Mutating a minibinder against bacterial uridine kinase

The target is a bacterial uridine kinase: MERIIEKARALLASKGSAVIALDGRAAAGKTTLAAALAERLNAEVIHMDDFFLPPELRTAERLSLPGGNVHYERFSAEVADGILSGKPFEYSVFDCSIMGVSGKKRVTPDGVTIVEGAYALHPQIPDIYDIKVFVTAPLETRLERILRRNGSEKLEAFRRRWIPLEEAYFSAFGIENKCDIVIEQLRGL

The starting binder: MEGLSRREQAEIILGMLAEFDPSFDPDSPLVRRGQAYIDERGEAAVYATFSAMTLEERELFAAFKERLAQGEPLSDEEVERLVRIWEAHQ

Modelled complex:
């Protein structure tokens, strides 16, 4: 964590803003790390979970692509373009639990901005990131956290669907190798 | 959903919503019942119905979906309310 803060503060001093990607494995501690960094850096946080693909776009062809379950076109248009503009912007929140837009969020990108979630470094997203972090933990630790947090039915969804999809993405695009910093959480967060 | 009880209809409706929710096990009984109806009706028609609902209605359905998935039964009044909302958007 301190290495990320040091790099971000150097960028703030030199160019006035910094964009951090926290990509990595489900239940590895990305959300907790993002919250801690945001407190220390007074940062905006954007969650990739707000950009799941709506049902009408879920063709077999699209879902077969690594990271195809993410609406990376909307992320690029609403977030990446907004961050590059340097001006305040809004983005829509897609919530899979209600199968629709649940609201909008406003971001002012004039300091530190954190993009948190698996798929943040998808190649279809413009390279807006100054600092790229990969967050991981042992599979058994992550499964235990999912069980405790979400229950056994949702654990099966992660085991059968989401974890394999993430691994396909990480492998297809060499995501860990693109990152400046790798954080392995050896203890449950 | 002709010929089904209101409770069976509610379970199928919530199963359809759960099928669209990636946090649900695709092989669970709830999701499989919903998937069977999606296959019959067409995904676009089902999505159009849910998209026509208000945010408040969708949030209510999401809450009922989570309760049913956790084994918490819906009351007869909750079942009736859910099915009436669904029918209003047909």
């Amino acid at each position: 964590m301190e290495r990320i803060i040091e790099k971000a503060r150097a960028l703030l001093a030199s160019k006035g803003s910094a964009v951090i990607a926290l990509d990595g494995r489900a239940a590895a501690g990305k959300t907790t790390l993002a919250a801690a960094l945001a407190e220390r850096l007074n940062a905006e946080v954007i969650h990739m979970d707000d950009f799941f693909l709506p049902p009408e776009l879920r063709t077999a062809e699209r879902l077969s692509l690594p990271g195809g379950n993410v609406h990376y076109e909307r992320f690029s248009a609403e977030v990446a373009d907004g961050i590059l503009s340097g001006k305040p912007f809004e983005y829509s929140v897609f919530d899979c639990s209600i199968m629709g837009v649940s609201g909008k969020k406003r971001v002012t990108p004039d300091g530190v901005t954190i993009v948190e979630g698996a798929y943040a470094l998808h190649p279809q997203i413009p390279d807006i990131y100054d600092i790229k972090v990969f967050v991981t933990a042992p599979l058994e630790t992550r499964l235990e956290r999912i069980l405790r947090r979400n229950g056994s039915e949702k654990l099966e969804a992660f085991r059968r669907r989401w974890i394999p999809l993430e691994e396909a993405y990480f492998s297809a695009f060499g995501i860990e190798n693109k990152c400046d910093i790798v954080i392995e959480q050896l203890r449950g967060l | 959903m002709e010929g089904l009880s209101r409770r069976e209809q509610a379970e199928i409706i919530l199963g359809m919503l759960a099928e669209f929710d990636p946090s649900f096990d695709p092989d669970s009984p709830l999701v499989r019942r919903g998937q069977a109806y999606i296959d019959e009706r067409g995904e676009a028609a089902v999505y159009a119905t849910f998209s026509a609902m208000t945010l408040e209605e969708r949030e209510l359905f999401a809450a009922f979906k989570e309760r049913l998935a956790q084994g918490e039964p819906l009351s007869d009044e909750e079942v009736e309310r859910l099915v009436r909302i669904w029918e209003a958007h047909q």

Every statement about binding here is inferred from computed structures, and neither the structures nor the outcomes come from measurement.

1. What do F24K, S28K and E43L do to predicted binding? Result: They weaken it greatly. In the starting design, the binder's Phe24 and Ser28 only graze target Glu153, and its Glu43 grazes target Pro55. Lysines near a glutamate might seem attractive, but the candidate cannot be placed reliably on the target, and such light contacts don't explain why. The starting design remains the incumbent.

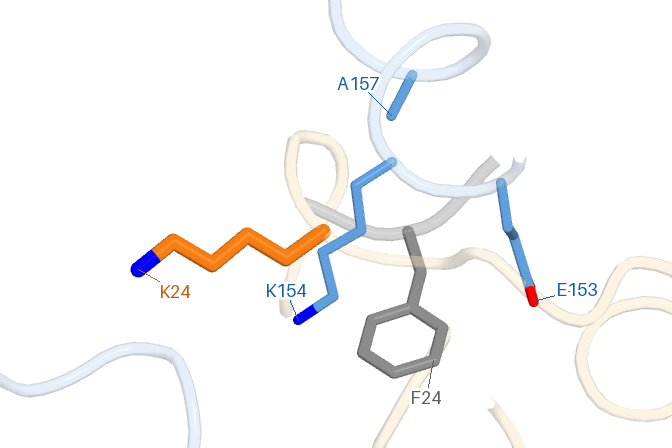
F24K overlaid on the earlier pose, with the old side chain in gray, the new one in orange, and target Glu153, Lys154 and Ala157 in blue. Here and below, any dashes link polar atoms that lie close in one sampled model; the text counts only contacts that most of the models share.

2. Do I13L, F20Y and R58Q reduce predicted binding? Result: Yes, sharply. Binder Phe20 rests against target Pro55 and Met99, binder Arg58 hydrogen-bonds to the backbone of target Ile98, and binder Ile13 makes no lasting contact. The candidate has no convincing binding mode. A hydroxyl added to a greasy patch or a shortened hydrogen-bond donor could each contribute.

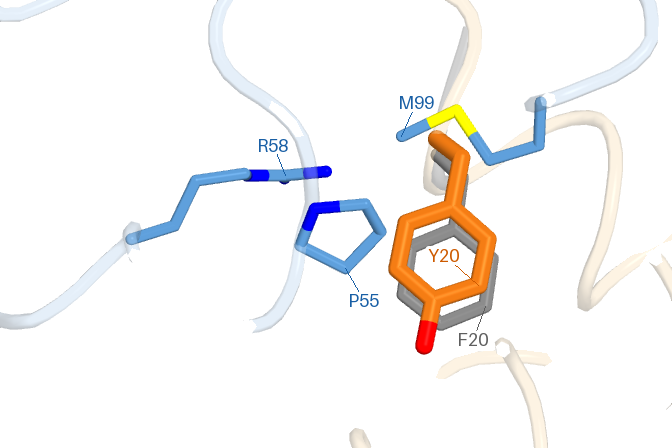
F20Y beside target Pro55, Arg58 and Met99.

3. After the D21N mutation, does predicted binding go down? Result: Yes, a long way. Asp21, in a binder loop, lies against target Ser97, and with asparagine the binder's placement becomes uncertain. The two side chains are similar in size, so the carboxylate's charge or hydrogen bonding probably matters, though this contact doesn't reveal how.

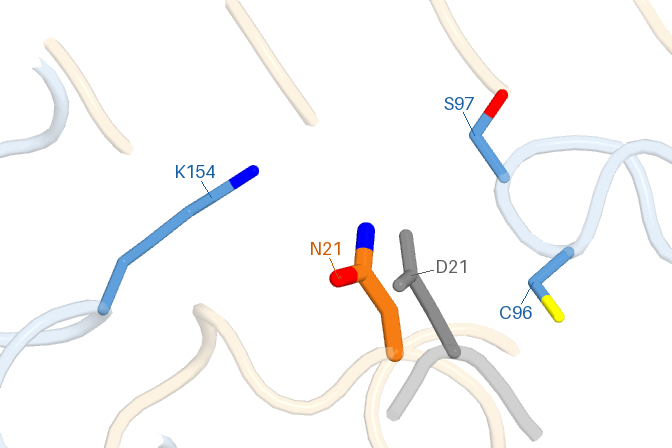
D21N overlaid on the earlier pose, with target Cys96, Ser97 and Lys154.

4. Would you expect L17M, S23T and F24H to destabilise the complex? Result: No, it is predicted to be stabilised. In the binder's first helix, Met17 packs against target Ile98 and Met99, which leucine only brushed. In its loop, Thr23 and His24 form new hydrogen bonds to target Lys154 and Glu153, respectively. Binder Pro22 gains a backbone hydrogen bond to target Arg161, while binder Lys65 loses its bond to target Ser97. Matching greasy with greasy and polar with charged plausibly helps, though the credit cannot be divided here. This candidate becomes the incumbent.

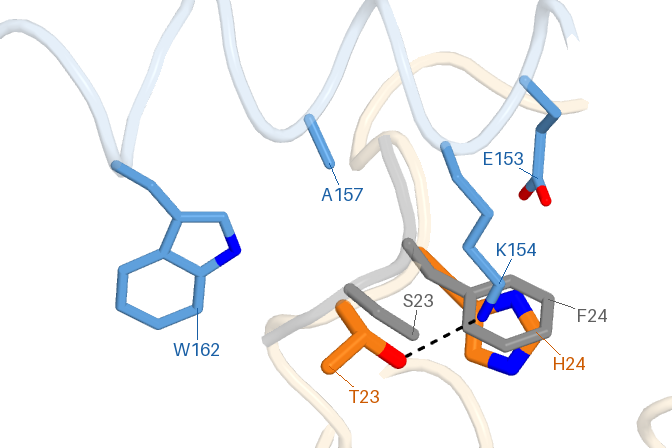
S23T and F24H with target Glu153, Lys154, Ala157 and Trp162.

5. How does L55I change predicted binding? Result: It leaves it about as is. Leu55, in the binder's fourth helix, skims target Ile98 and Val101, while isoleucine sits more closely against Ile98. Binder Asp25 meanwhile loses a backbone hydrogen bond to target Glu153, perhaps offsetting that gain. The incumbent stays.

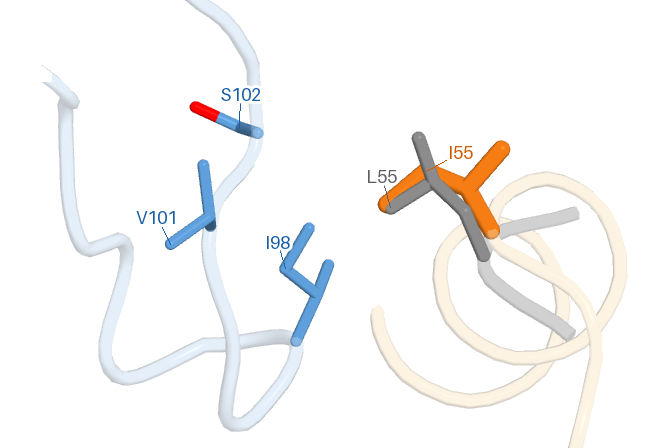
L55I near target Ile98, Val101 and Ser102.

6. If D39N, S51Q and L55I went into the binder, would the complex be more or less stable? Result: More stable, by prediction. Gln51, in the binder's third helix, hydrogen-bonds to the backbone of target Met99, where the shorter serine made no steady contact. Binder position 39 stays off the interface, and Ile55 only grazes target Val101. The new bond is the most visible change, but it need not be the cause. All three mutations join the incumbent.

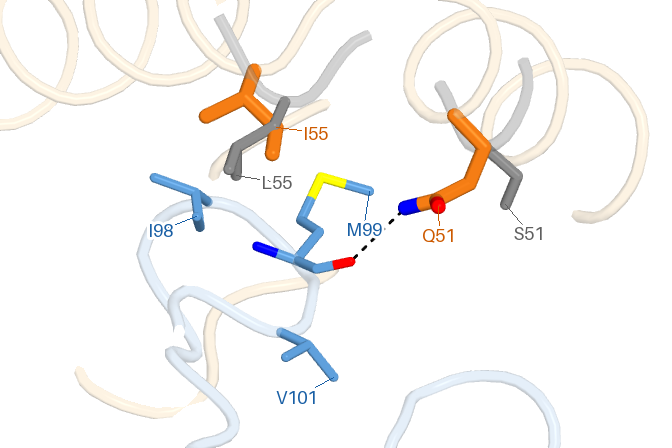
L55I and S51Q with target Ile98, Met99 and Val101.

7. What do M17Q, T23S and H24A do to predicted binding? Result: They weaken it severely, leaving no dependable model of the complex. Glutamine puts a polar amide where binder Met17 meets the greasy target Ile98 and Met99. Alanine cannot reproduce the histidine's hydrogen bond to target Glu153, while serine keeps a hydroxyl for target Lys154 but drops a methyl. Any of these could contribute.

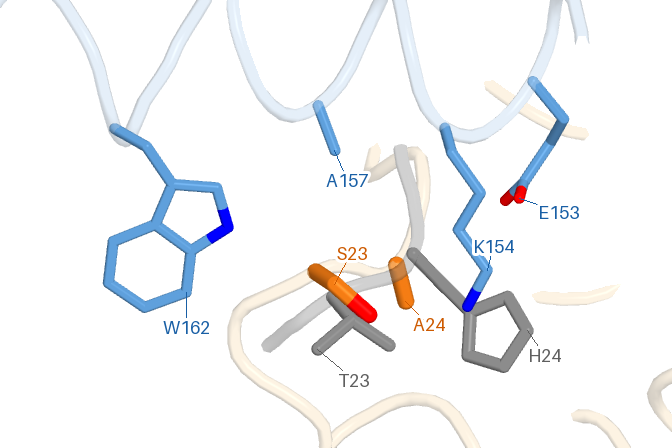
T23S and H24A overlaid on the earlier pose, with target Glu153, Lys154, Ala157 and Trp162.

8. Does F20I reduce predicted binding? Result: No, binding holds. Like phenylalanine, isoleucine in the binder's first helix covers target Pro55 and Met99, and its backbone still hydrogen-bonds to target Arg58. An aromatic ring appears unnecessary for this nonpolar patch. The incumbent keeps Phe20.

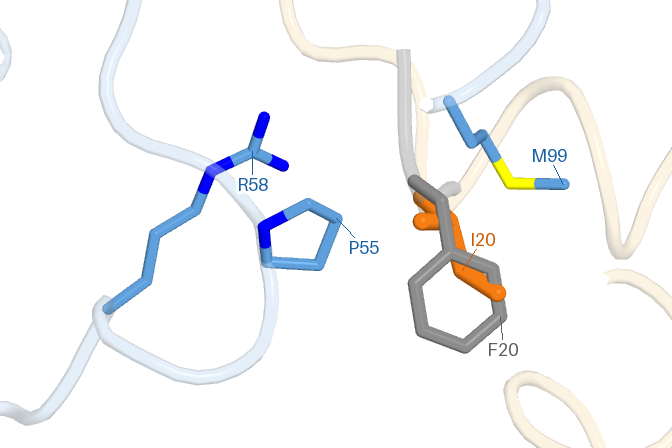
F20I beside target Pro55, Arg58 and Met99.

9. After H24I, Q51L and K65T, does predicted binding go down? Result: Yes, steeply, and no reliable docked arrangement emerges. Isoleucine and leucine lack the polar groups through which binder His24 bonds to target Glu153 and binder Gln51 to target Met99. Binder Lys65 has only a glancing contact with target Ser97 to lose. The three effects cannot be separated here.

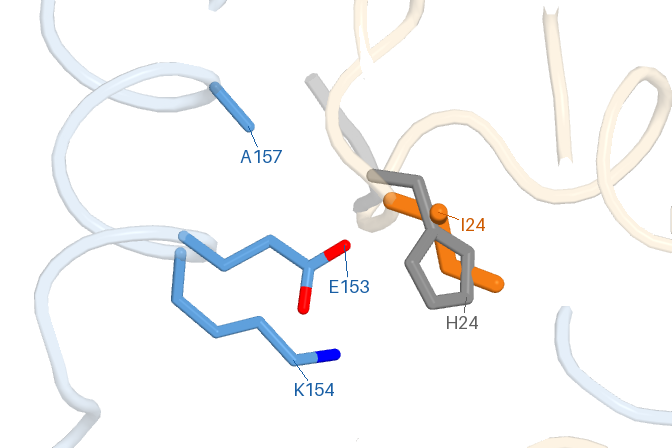
H24I with target Glu153, Lys154 and Ala157.

10. Would you expect P22I, Y47R and R58K to destabilise the complex? Result: Yes, the predicted loss is large. Replacing binder Pro22 removes a backbone hydrogen bond to target Trp162, perhaps because proline's ring shapes the loop. Replacing binder Tyr47 gives up a hydrogen bond to target Glu56 and packing against Met99. Binder Lys58 still touches target Ile98 but lacks arginine's bond to its backbone. The losses probably add up.

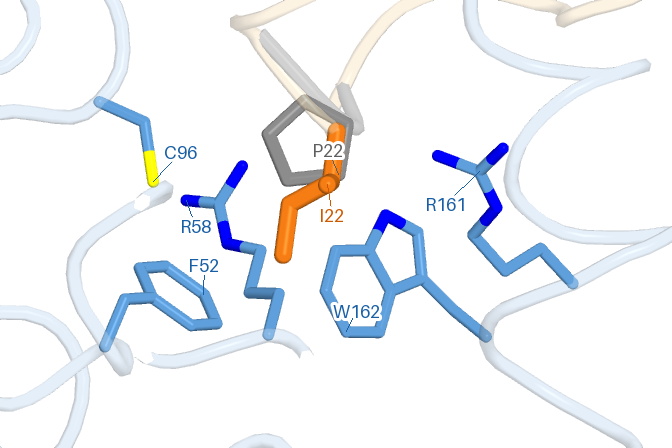
P22I among target Phe52, Arg58, Cys96, Arg161 and Trp162.

11. Briefly, how does Q51R change predicted binding? Result: It leaves it roughly unchanged. Binder Gln51's hydrogen bond to the backbone of target Met99 disappears, and arginine finds no lasting partner on the target. That suggests the bond is dispensable, and cautions against crediting it for candidate 6. The incumbent keeps Gln51.

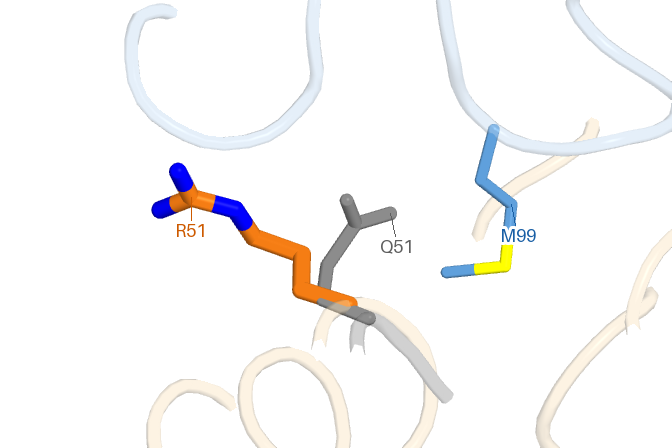
Q51R near target Met99.

12. If H24F went into the binder, would the complex be more or less stable? Result: It is predicted to be less stable. The restored phenylalanine leans on target Lys154 but cannot hydrogen-bond to Glu153. Binder Asp25 also loses its backbone bond to that glutamate, and a new bond from binder Ser28 apparently fails to compensate. This single reversal suggests that polar His24 supplies part of candidate 4's gain.

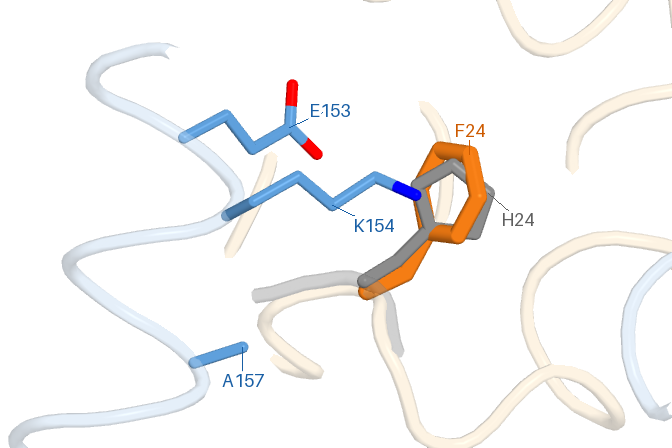
H24F with target Glu153, Lys154 and Ala157.

13. What does F20S do to predicted binding? Result: It weakens it. Serine keeps the backbone hydrogen bond to target Arg58 and still touches Met99, but loses Pro55. Nearby, binder Pro22 stops packing against target Arg58. Since isoleucine is tolerated, position 20 seems to need enough nonpolar bulk to span the patch.

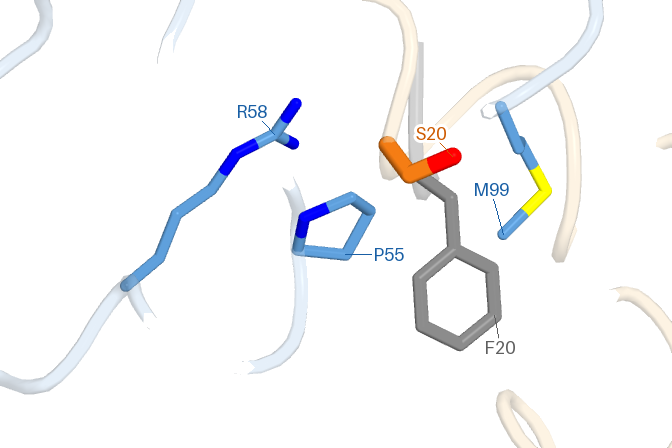
F20S beside target Pro55, Arg58 and Met99.

14. Do F20M, D25E and R58L reduce predicted binding? Result: Yes, by a wide margin. Binder Met20 misses target Pro55, and binder Leu58 cannot make arginine's hydrogen bond to the backbone of target Ile98. In the binder's loop, the longer Glu25 keeps the salt bridge to target Arg160 but loses Glu153 and Glu156. Binder His24's bond to Glu153 goes too, so the damage is probably shared among several sites.

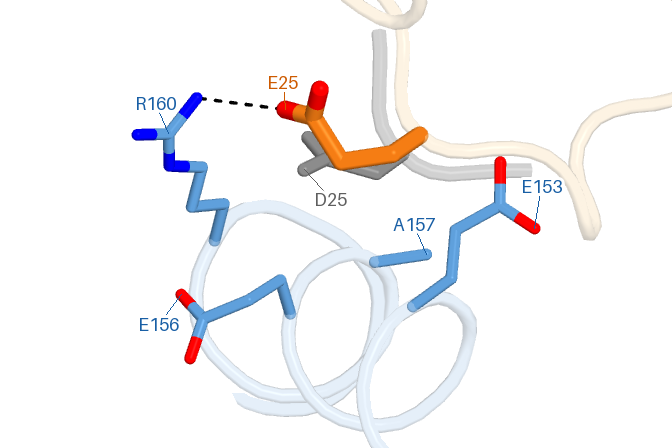
D25E with target Glu153, Glu156, Ala157 and Arg160.

15. After F20D, D27P and A69S, does predicted binding go down? Result: Yes, drastically, and the binder has no trustworthy placement. Aspartate brings a charge to the position facing nonpolar target Pro55 and Met99. Proline removes the carboxylate that pairs with target Arg160 and may bend the binder's loop. Both seem likelier causes than changing binder Ala69, which hardly meets target Glu153.

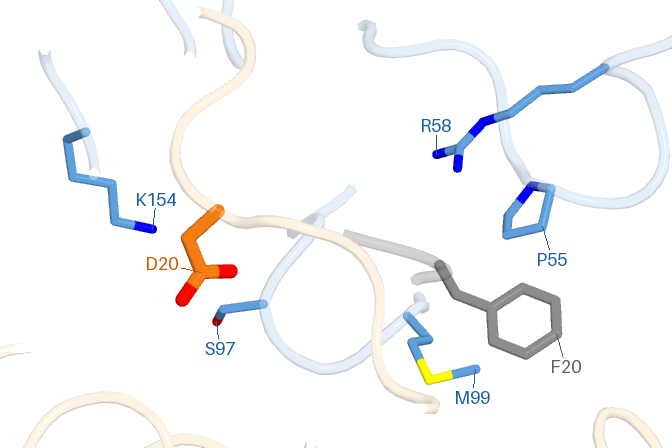
F20D overlaid on the earlier pose, with target Pro55, Arg58, Ser97, Met99 and Lys154.

16. Would you expect M17L, F20M and H24F to destabilise the complex? Result: Yes, it is predicted to be far less stable. Binder Leu17 and Met20 both keep target Met99, but lose Ile98 and Pro55, respectively. Binder Phe24 again forfeits the hydrogen bond to target Glu153. The drop exceeds that of H24F alone, suggesting that shape matters in the first helix even among greasy side chains.

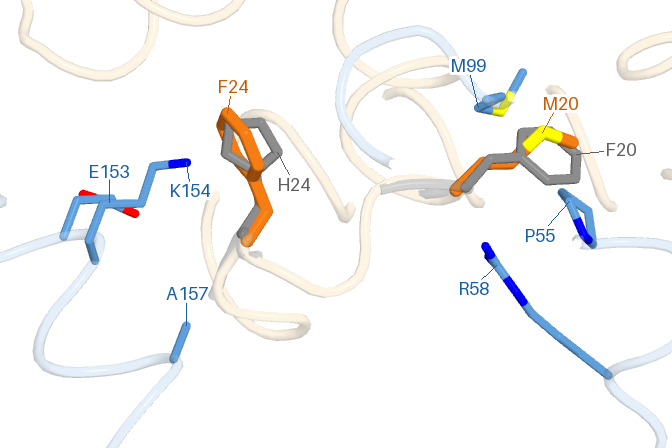
F20M and H24F with target Pro55, Arg58, Met99, Glu153, Lys154 and Ala157.

17. In short, how do P26Q, F50M and K65T change predicted binding? Result: They erode it badly. Binder Pro26 packs against target Arg161, which glutamine scarcely touches, and binder Pro22 loses both its packing and its backbone bond there. Binder Met50 preserves phenylalanine's contact with target Met99, while Thr65 loses only a faint touch on target Ser97. A loop loosened by losing proline is a plausible explanation, though P26Q is not tested alone.

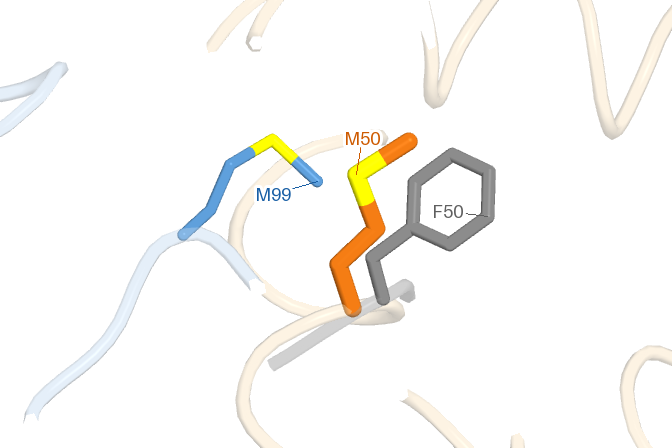
F50M beside target Met99.

18. If D27E went into the binder, would the complex be more or less stable? Result: More stable, according to the prediction. Binder Asp27 packs against target Arg160 and forms a salt bridge with it, while Glu27 keeps only the packing. Binder Pro26 now meets that arginine as well. The loop may fit better, but the contacts don't fully explain the gain. This candidate becomes the incumbent.

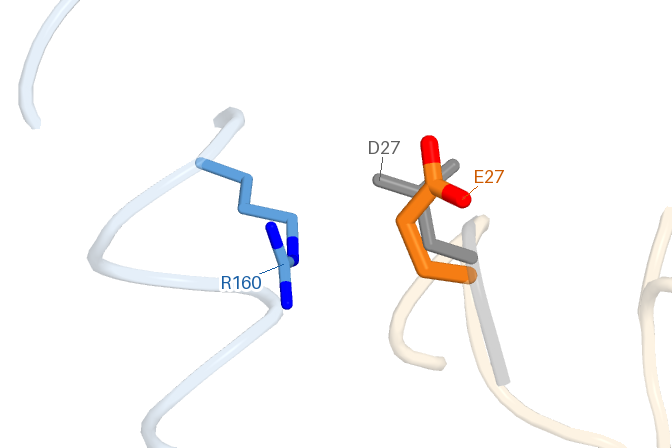
D27E beside target Arg160.

Candidate 18 is the best design overall and is predicted to bind far better than the start. It carries L17M, S23T, F24H, D27E, D39N, S51Q and L55I.

Its sequence: MEGLSRREQAEIILGMMAEFDPTHDPESPLVRRGQAYINERGEAAVYATFQAMTIEERELFAAFKERLAQGEPLSDEEVERLVRIWEAHQ

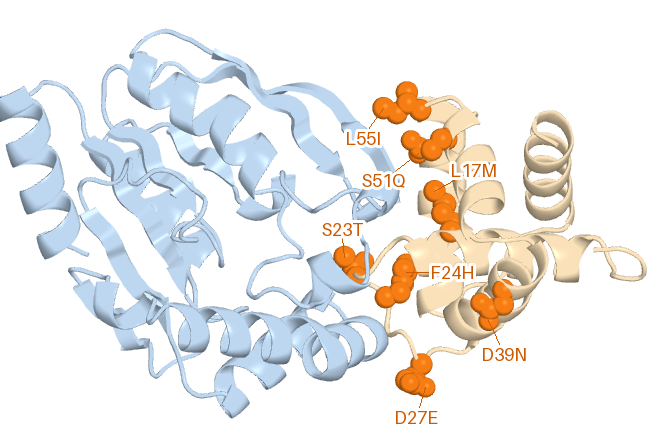
The final complex, with the target in pale blue, the binder in pale orange and side chains that differ from the start as orange spheres.

So what does this target want? The predictions favor nonpolar cover for target Pro55, Ile98 and Met99, supplied by binder Met17, Tyr47, Phe50 and either phenylalanine or isoleucine at position 20. Around that patch, binder Tyr47 hydrogen-bonds to target Glu56 and binder Arg58 to the backbone of target Ile98. Binder positions 51 and 55 appear more forgiving, accepting glutamine or arginine and leucine or isoleucine, respectively.

The predictions also favor a binder loop that combines prolines with polar side chains. It keeps Asp21 by target Cys96, Pro22 against target Arg161 and Trp162, and Pro26 against target Arg160 and Arg161. Its Thr23 and His24 hydrogen-bond to target Lys154 and Glu153, while its Asp25 forms a salt bridge with target Arg160 and its Glu27 packs alongside.

The clearest things to avoid in the binder, each predicted to hurt on its own, are asparagine at 21, phenylalanine at 24 and serine at 20. Replacing its loop prolines, Tyr47 or Arg58 also looks risky, though that evidence comes only from combined mutations.